Changing an antibody Fv against an IPExxxVDY family protein

The target was an IPExxxVDY family protein from Bacteroidota: MSKIVLSLEEDYDFVLIGISCHTKDYRLCWELNKILAVDLIRAENLEISKKNIVSSFSFYEFIDDANYIEYYLISNRGNSGYLVPEQKTMDFFLMIKGNISDNHTKNCIAKINSLSLVLTSFNVNPNQLKSKQNLLF

The starting Fv, with its heavy chain (HC) and light chain (LC) each numbered sequentially, was: VH: EVTLKESGPALVKPTQTLTLTCTFSGFSLSDDNDQVGWIRQPPGKALEWLANIYVGNYKSYNPSLKNRLTISKDTSKNQVVLTMTNMDPVDTATYYCARKDNGGRIVWGQGTMVTVSS VL: DIQMTQSPSSLSASVGDRVTITCLASEDINFLLAWYQQKPGKAPKLLIYAADILASGVPSRFSGSGSGTDYTLTISSLQPEDFATYYCQQSFSLTRTFGGGTKVEIK

Modelled complex:
Amino acid sequence: MSKIVLSLEEDYDFVLIGISCHTKDYRLCWELNKILAVDLIRAENLEISKKNIVSSFSFYEFIDDANYIEYYLISNRGNSGYLVPEQKTMDFFLMIKGNISDNHTKNCIAKINSLSLVLTSFNVNPNQLKSKQNLLF
Amino acid sequence: EVTLKESGPALVKPTQTLTLTCTFSGFSLSDDNDQVGWIRQPPGKALEWLANIYVGNYKSYNPSLKNRLTISKDTSKNQVVLTMTNMDPVDTATYYCARKDNGGRIVWGQGTMVTVSS
Amino acid sequence: DIQMTQSPSSLSASVGDRVTITCLASEDINFLLAWYQQKPGKAPKLLIYAADILASGVPSRFSGSGSGTDYTLTISSLQPEDFATYYCQQSFSLTRTFGGGTKVEIK
């Protein structure tokens, strides 16, 4: 018997930036806060439950009420696997929710790539990810 | 003012190992700052990236040369060192080091010419 | 490796001319492209990063554009000091690659 589930087909209206960075989450958070002029603060870990296995990922957030923008920094590696396994070369994701322009997004990525601890970073289209439902929180 | 200076032998014989040193002035190199890379340019030819060393001591190498290259950081001497084994006349080039700071500014050294011949 | 094809390989132009140099990447590099200027006997100098962001201290006559695989450097009014070779470089891949260079000669 199948369950009737009302599926939200499209709520991936956010910017997702993959960051390759071989350092600790708190070090990257500190650098991002400086160059983006934001205040990401450690929050409770993001937990994903599948088949009674709970995976836990470090999670930082900043809600910019003045500009109506939300920022989230999330580790891709957790205690029981990856948040987005198809993107194993990305160590972290920066998610930006809100009404931001393409130019703002390009400028954010350029700033992140200027950091000496960042190997590379680029925009990831969340609609092309097999694991995209893990990014709905 | 931040400056970089490459140093090493001007002449190397085929099969020998080349060791180049990039010495920094105007700031203190640490394990927690700055991305440093090596780039070479054969006479009259295009730039070729060789290696980078990043914050956290992560290293990346040009895949075509990775078995010949080693990059390391010596913060006590304010230096980054590149070693390239099994030199060949085709490796004759000007070798540059370059530094990218956390603000994205890039500074290059003057370069050092290395000739590989018998 | 991501191959970067620059064109033209050389050009001659007069002071005041508008000069356009192109760089084609073998795959989408997501605007992660830089332009360098290199004068004879000197190290390269960064002009533009992230395809269209002017580096500090670079004259406004230099501009960049492009997306995906196709990128352009424009010099709006060529000056005598712009005699140089210009290189593009992608940083999308950990394996950085440069274009073959474009030599700009002043008539």

All structures and changes in binding described here came from a computer model's assessment of each variant, and none was measured.

1. The first trial put histidine in place of LC Leu32, in CDR-L1, and the modelled interaction got much weaker. The leucine had lightly brushed the target's Ile109, Asn113, Thr120, Ser121 and Phe122. With histidine, the Fv could not be placed reliably, so its new contacts were unknown. A rigid, polar ring probably suited this partly greasy spot poorly. The starting design remained the running best.

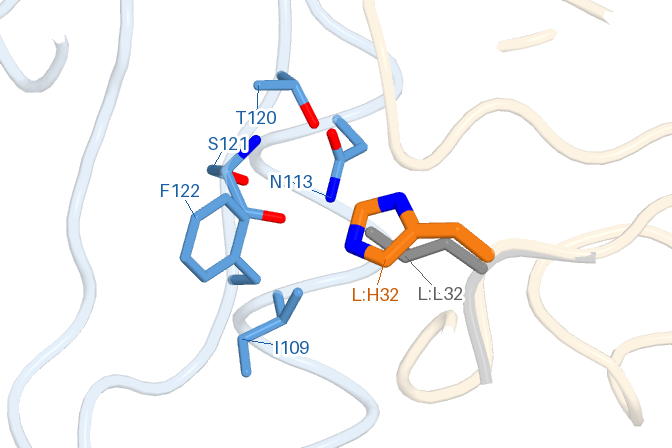
Histidine (orange) in place of LC Leu32 (gray), laid onto the starting pose, with target Ile109, Asn113, Thr120, Ser121 and Phe122 in blue. These views use one predicted model apiece and draw its polar contacts as dashes; a bond that most other predictions lack is treated as absent in the text.

2. Aspartate in place of LC Phe92, in CDR-L3, was expected to hurt badly. The phenylalanine had rested against target Phe122 while its backbone hydrogen-bonded to target Thr120. The variant gave no trustworthy structure, but a short, negatively charged side chain would offer an aromatic ring little to lean on. The change was dropped.

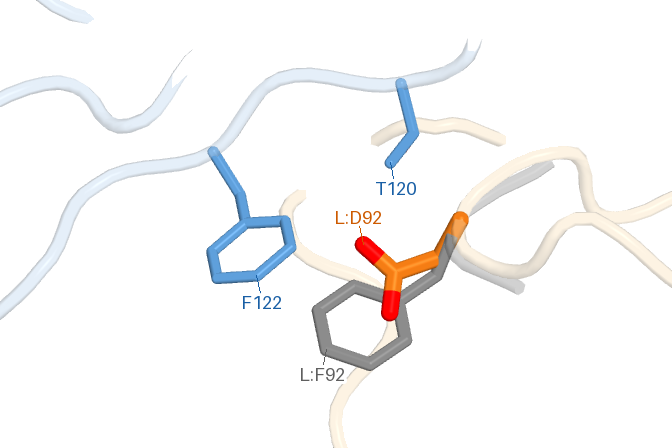
Aspartate in place of LC Phe92, laid onto the starting pose beside target Thr120 and Phe122.

3. With tyrosine in place of LC Phe31, in CDR-L1, the modelled interaction weakened sharply. The original ring had lain against Lys106 and Ile109 on a target helix, and where the new one would sit was uncertain. Tyrosine adds only a hydroxyl, which may have lacked either room or a hydrogen-bonding partner. Phenylalanine stayed.

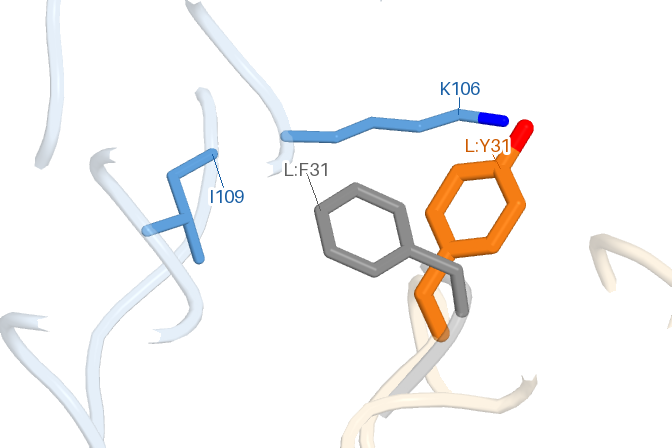
Tyrosine in place of LC Phe31, with target Lys106 and Ile109.

4. Next came lysine in place of HC Gln35, in CDR-H1, a change expected to hurt. Glutamine had sat against target Ser116, whereas the lysine variant had no dependable binding position. Exchanging a neutral amide for a longer, charged side chain may have buried a charge without a partner, which is generally costly. The running best was unchanged.

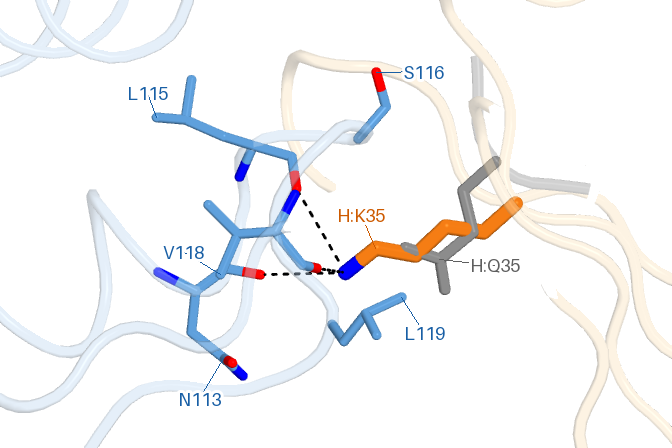
Lysine in place of HC Gln35, with target Asn113, Leu115, Ser116, Val118 and Leu119.

5. Leucine in place of LC Phe31 made the modelled interaction weaker. The prediction was too unsure to show whether leucine kept the ring's contacts with target Lys106 and Ile109. The loss was smaller than with tyrosine, suggesting that this patch preferred a purely nonpolar side chain, and that a flat ring covered it better than a branched one. Leucine was not kept.

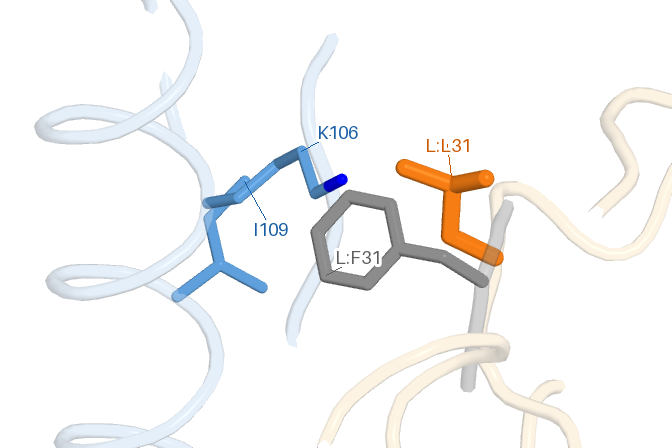
Leucine in place of LC Phe31, with target Lys106 and Ile109.

6. Tryptophan in place of LC Arg96, in CDR-L3, was expected to hurt a great deal. Arginine had donated a hydrogen bond to the backbone of target Leu119. No clear arrangement of the complex emerged with tryptophan, whose broad, stiff rings may have crowded the space next to that target strand. The starting design still stood.

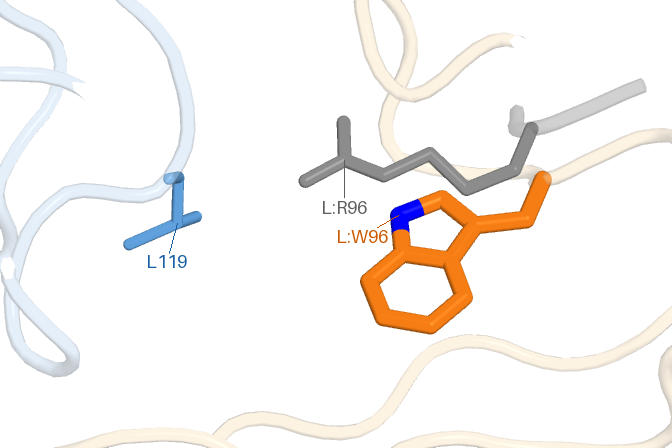
Tryptophan in place of LC Arg96, with target Leu119.

7. This trial combined lysine in place of HC Gln35, leucine in place of LC Phe31 and tyrosine in place of LC Phe92, and the modelled interaction became far weaker. On the target, the glutamine had met Ser116, the first ring Lys106 and Ile109, and the second Phe122. The new contacts could not be established. Two of these changes had already been unfavorable alone, so the result said little about the tyrosine. All three were discarded.

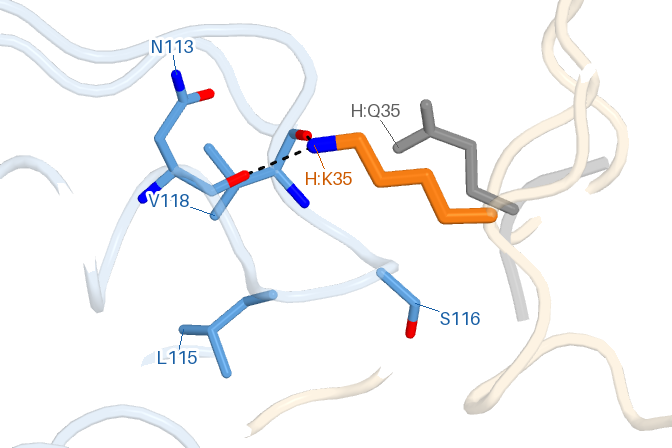
Lysine in place of HC Gln35, with target Asn113, Leu115, Ser116 and Val118.

8. Isoleucine in place of HC Val55, phenylalanine in place of HC Tyr58 and leucine in place of LC Phe31 were together expected to hurt severely. In CDR-H2, the valine had touched target Ser116 and Leu117, and the tyrosine target His22 and Leu119. The variant could not be positioned with any certainty. Losing the LC ring beside target Lys106 and Ile109 probably contributed, but the effects of the two conservative HC changes could not be separated. None went forward.

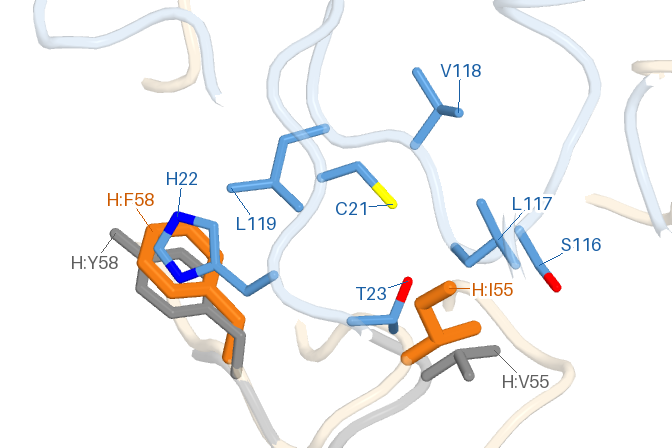
Isoleucine in place of HC Val55 and phenylalanine in place of HC Tyr58, laid onto the starting pose near target His22, Ser116, Leu117 and Leu119.

9. With phenylalanine in place of HC Tyr54, aspartate in place of HC Gly104 and arginine in place of LC Asn30, the modelled interaction got weaker. The tyrosine had leaned on target Leu119, and the glycine, in CDR-H3, had grazed target Ser114. The asparagine had contacted target Phe122 and hydrogen-bonded to the backbone of target Asn123. The changes removed a hydroxyl and added two charges, but without a reliable structure the cause stayed open. The set was left behind.

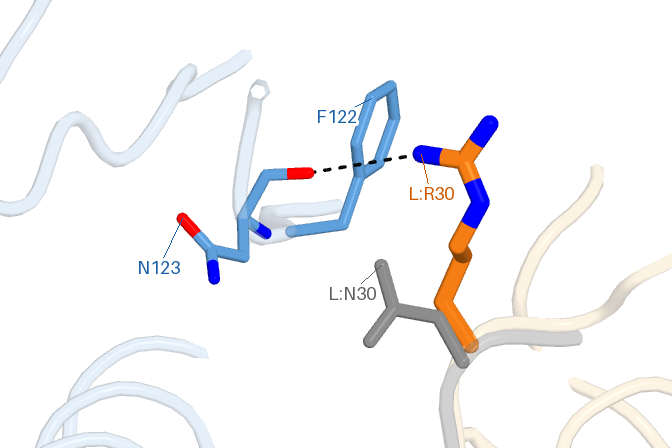
Arginine in place of LC Asn30, with target Phe122 and Asn123.

10. Leucine in place of LC Arg96 made the modelled interaction much stronger. The arginine's hydrogen bond to the backbone of target Leu119 disappeared, and leucine made no consistent target contact of its own. Elsewhere, HC Gly104 gained a backbone-to-backbone hydrogen bond with target Ser114. These contacts only partly explained so large a gain. Given the tryptophan result, a smaller, uncharged side chain may have let the CDR3 loops settle better against the target. This variant became the running best.

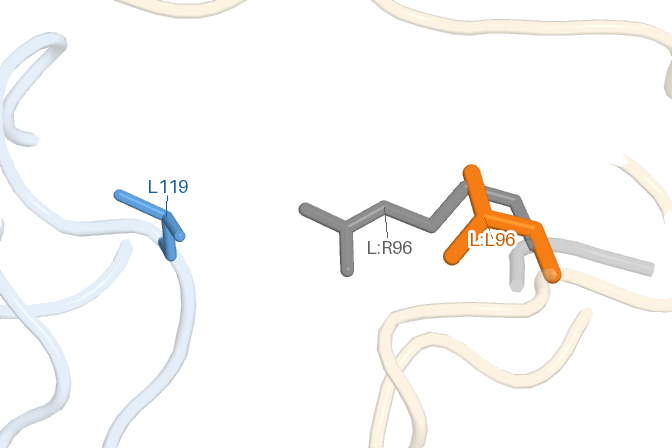
Leucine in place of LC Arg96, with target Leu119.

11. On that new background, aspartate in place of HC Asn102, in CDR-H3, was expected to hurt greatly. Asparagine had hydrogen-bonded to target Glu31 and to both the side chain and backbone of target Ser116, while nestling against target Leu115 and Ser116. Aspartate kept the bonds to the serine but lost the packing and the bond to the glutamate. The likely reason was that an amide can donate a hydrogen bond to a carboxylate, whereas a second carboxylate repels it. Asparagine was retained.

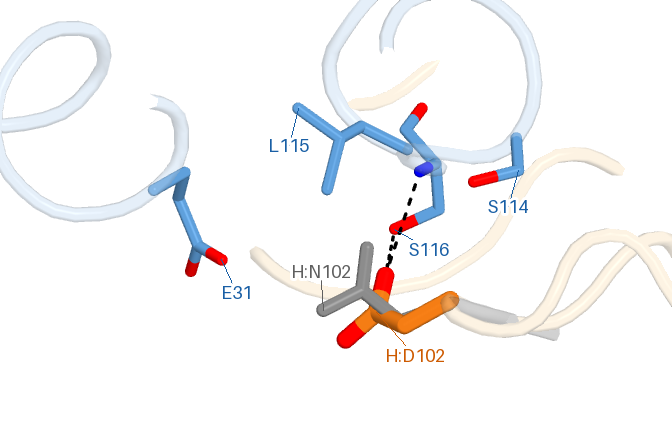
Aspartate in place of HC Asn102, with target Glu31, Ser114, Leu115 and Ser116.

12. Isoleucine in place of LC Leu32 left the modelled interaction far weaker than that of the running best. Leucine had still only skimmed target Ile109, Asn113 and the strand from Thr120 to Phe122, yet the variant found no convincing fit. The two side chains match in size and are both nonpolar, so shape was the probable cause, since isoleucine branches closer to the backbone. Leucine stayed.

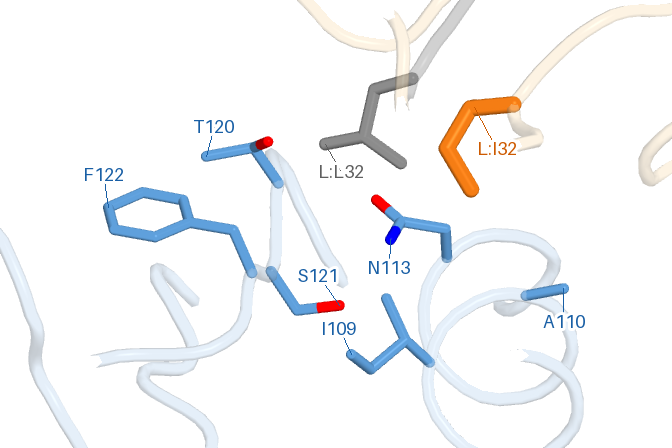
Isoleucine in place of LC Leu32, with target Ile109, Ala110, Asn113, Thr120, Ser121 and Phe122.

13. Glutamine in place of LC Asn30, in CDR-L1, was expected to help. It preserved the hydrogen bond to the backbone of target Asn123, while its packing shifted from target Phe122 to Asn123 itself. One extra methylene group may have let the same amide reach its partner more comfortably. The change joined LC Leu96 in the running best.

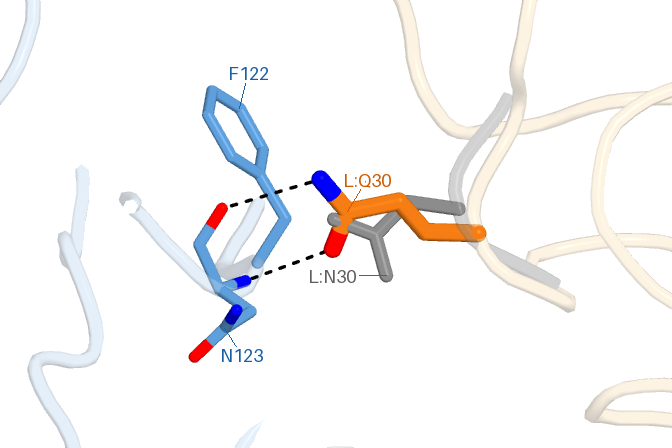
Glutamine in place of LC Asn30, with target Phe122 and Asn123.

14. When serine was put in place of LC Leu32, the modelled interaction weakened. Of leucine's light contacts across the target's helix and strand, only the one with Asn113 survived, and HC Asn102 stopped packing against target Ser116. Serine was probably too small and polar to fill the space. Together with histidine and isoleucine, it pointed to a site that suited leucine's particular shape, and the running best held.

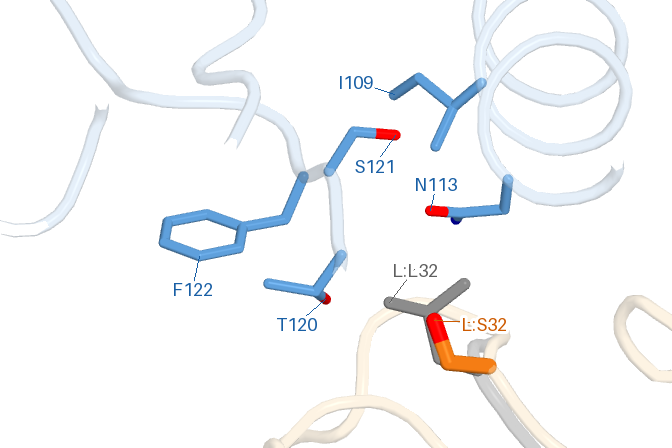
Serine in place of LC Leu32, with target Ile109, Asn113, Thr120, Ser121 and Phe122.

15. Proline in place of HC Val55, glutamate in place of HC Gly56 and lysine in place of LC Phe92 together made the modelled interaction stronger. Valine had by then been resting on target Leu117 alone, and proline reached target Ser116 as well. Where glycine had merely grazed target His22, glutamate lay against target Thr23 and formed a salt bridge with target Arg27. Lysine kept both the backbone bond to target Thr120 and the contact with target Phe122, presumably through its long hydrocarbon stem. Elsewhere, HC Asp32 gained a backbone hydrogen bond to target Arg27, and LC Leu32 settled onto target Phe122. Packing was lost between HC Asn102 and target Ser116, and between LC Leu94 and target Thr120. The salt bridge was a plausible contributor, but no change was tested alone. All three entered the running best.

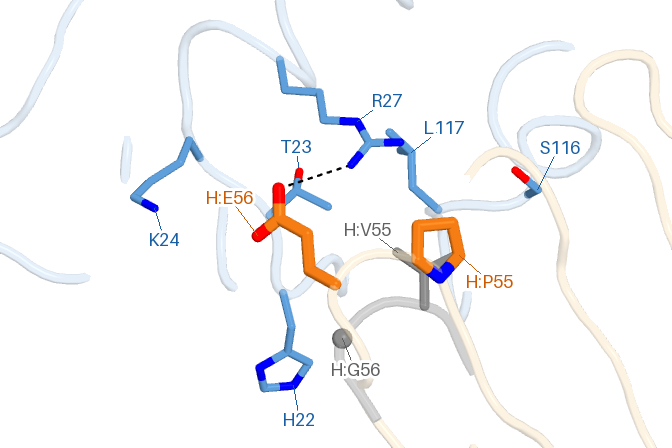
Proline in place of HC Val55 and glutamate in place of HC Gly56, with target His22, Thr23, Lys24, Arg27, Ser116 and Leu117.

16. Valine in place of HC Pro55, lysine in place of HC Glu56 and phenylalanine in place of LC Lys92 were jointly expected to hurt. Valine kept only the contact with target Leu117, and phenylalanine had the same partners as the lysine it replaced. HC Lys56 just brushed target His22 and Thr23. Target Arg27 lost its salt bridge to the glutamate, its salt bridge and backbone bond with HC Asp32, and its hydrogen bond with HC Asn33. HC Asn102 regained its packing against target Ser116, and HC Gly103 formed a backbone bond with target Ser114, but these did not compensate. A positive charge near the arginine may have disrupted its network, although the two reversions could also have mattered. The running best was kept.

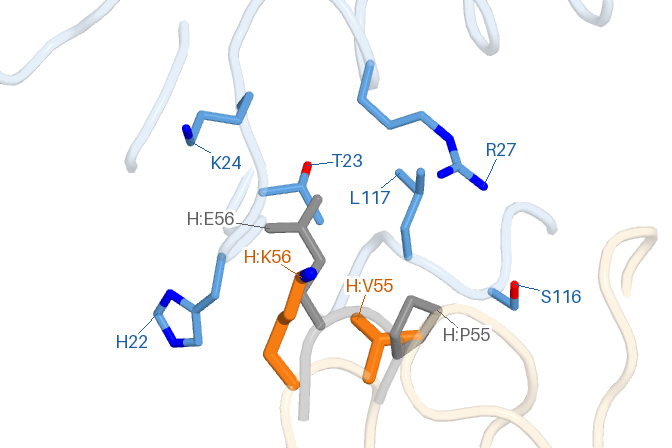
Valine in place of HC Pro55 and lysine in place of HC Glu56, with target His22, Thr23, Lys24, Arg27, Ser116 and Leu117.

The best design overall came from trial 15 and carried HC Pro55 and Glu56 with LC Gln30, Lys92 and Leu96. Its interface was modelled with confidence, and its predicted interaction was much stronger than at the start. Its sequence was: VH: EVTLKESGPALVKPTQTLTLTCTFSGFSLSDDNDQVGWIRQPPGKALEWLANIYPENYKSYNPSLKNRLTISKDTSKNQVVLTMTNMDPVDTATYYCARKDNGGRIVWGQGTMVTVSS VL: DIQMTQSPSSLSASVGDRVTITCLASEDIQFLLAWYQQKPGKAPKLLIYAADILASGVPSRFSGSGSGTDYTLTISSLQPEDFATYYCQQSKSLTLTFGGGTKVEIK

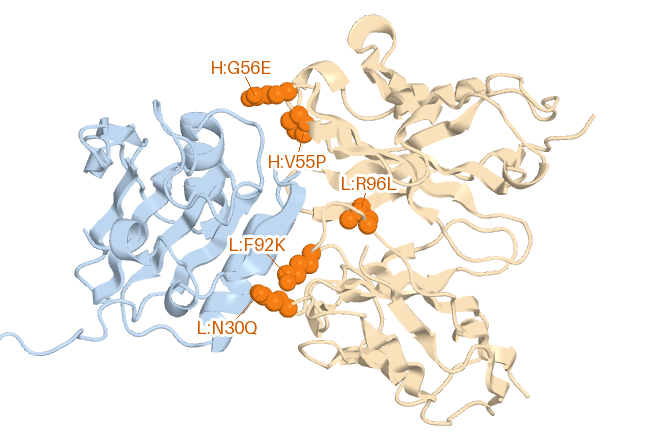
The whole final complex, with the target in pale blue, the Fv in pale orange and the side chains that differ from the start as orange spheres.

Along the target strand from Leu119 to Asn123, the predictions favored hydrogen bonds involving backbone, flanked by nonpolar packing. HC Tyr54, HC Tyr58 and LC Leu94 covered target Leu119, the backbones of LC Ser91 and Lys92 bonded to target Thr120, and the amide of LC Gln30 reached target Asn123. Target Phe122 was best served by leucine at LC 32 and a long or aromatic side chain at LC 92. On the neighboring helix, the preferred design set a plain aromatic ring at LC 31 against target Lys106 and Ile109, with LC Asp52 pairing with that lysine.

Around target Ser116 and Glu31, the predictions favored neutral amides at HC 35 and HC 102, while HC Lys100 and Gly104 held the target backbone at Asn113 and Ser114. Acidic residues at HC 32 and HC 56 faced target Arg27, though the evidence for HC Glu56, like that for HC Pro55 and LC Lys92, came only from combined changes. The clearest single gain came from leucine at LC 96, despite its lack of a steady target contact. The predictions argued against arginine or tryptophan there, aspartate at HC 102 or LC 92, lysine at HC 35 and possibly HC 56, and even close substitutes for LC Phe31 and Leu32.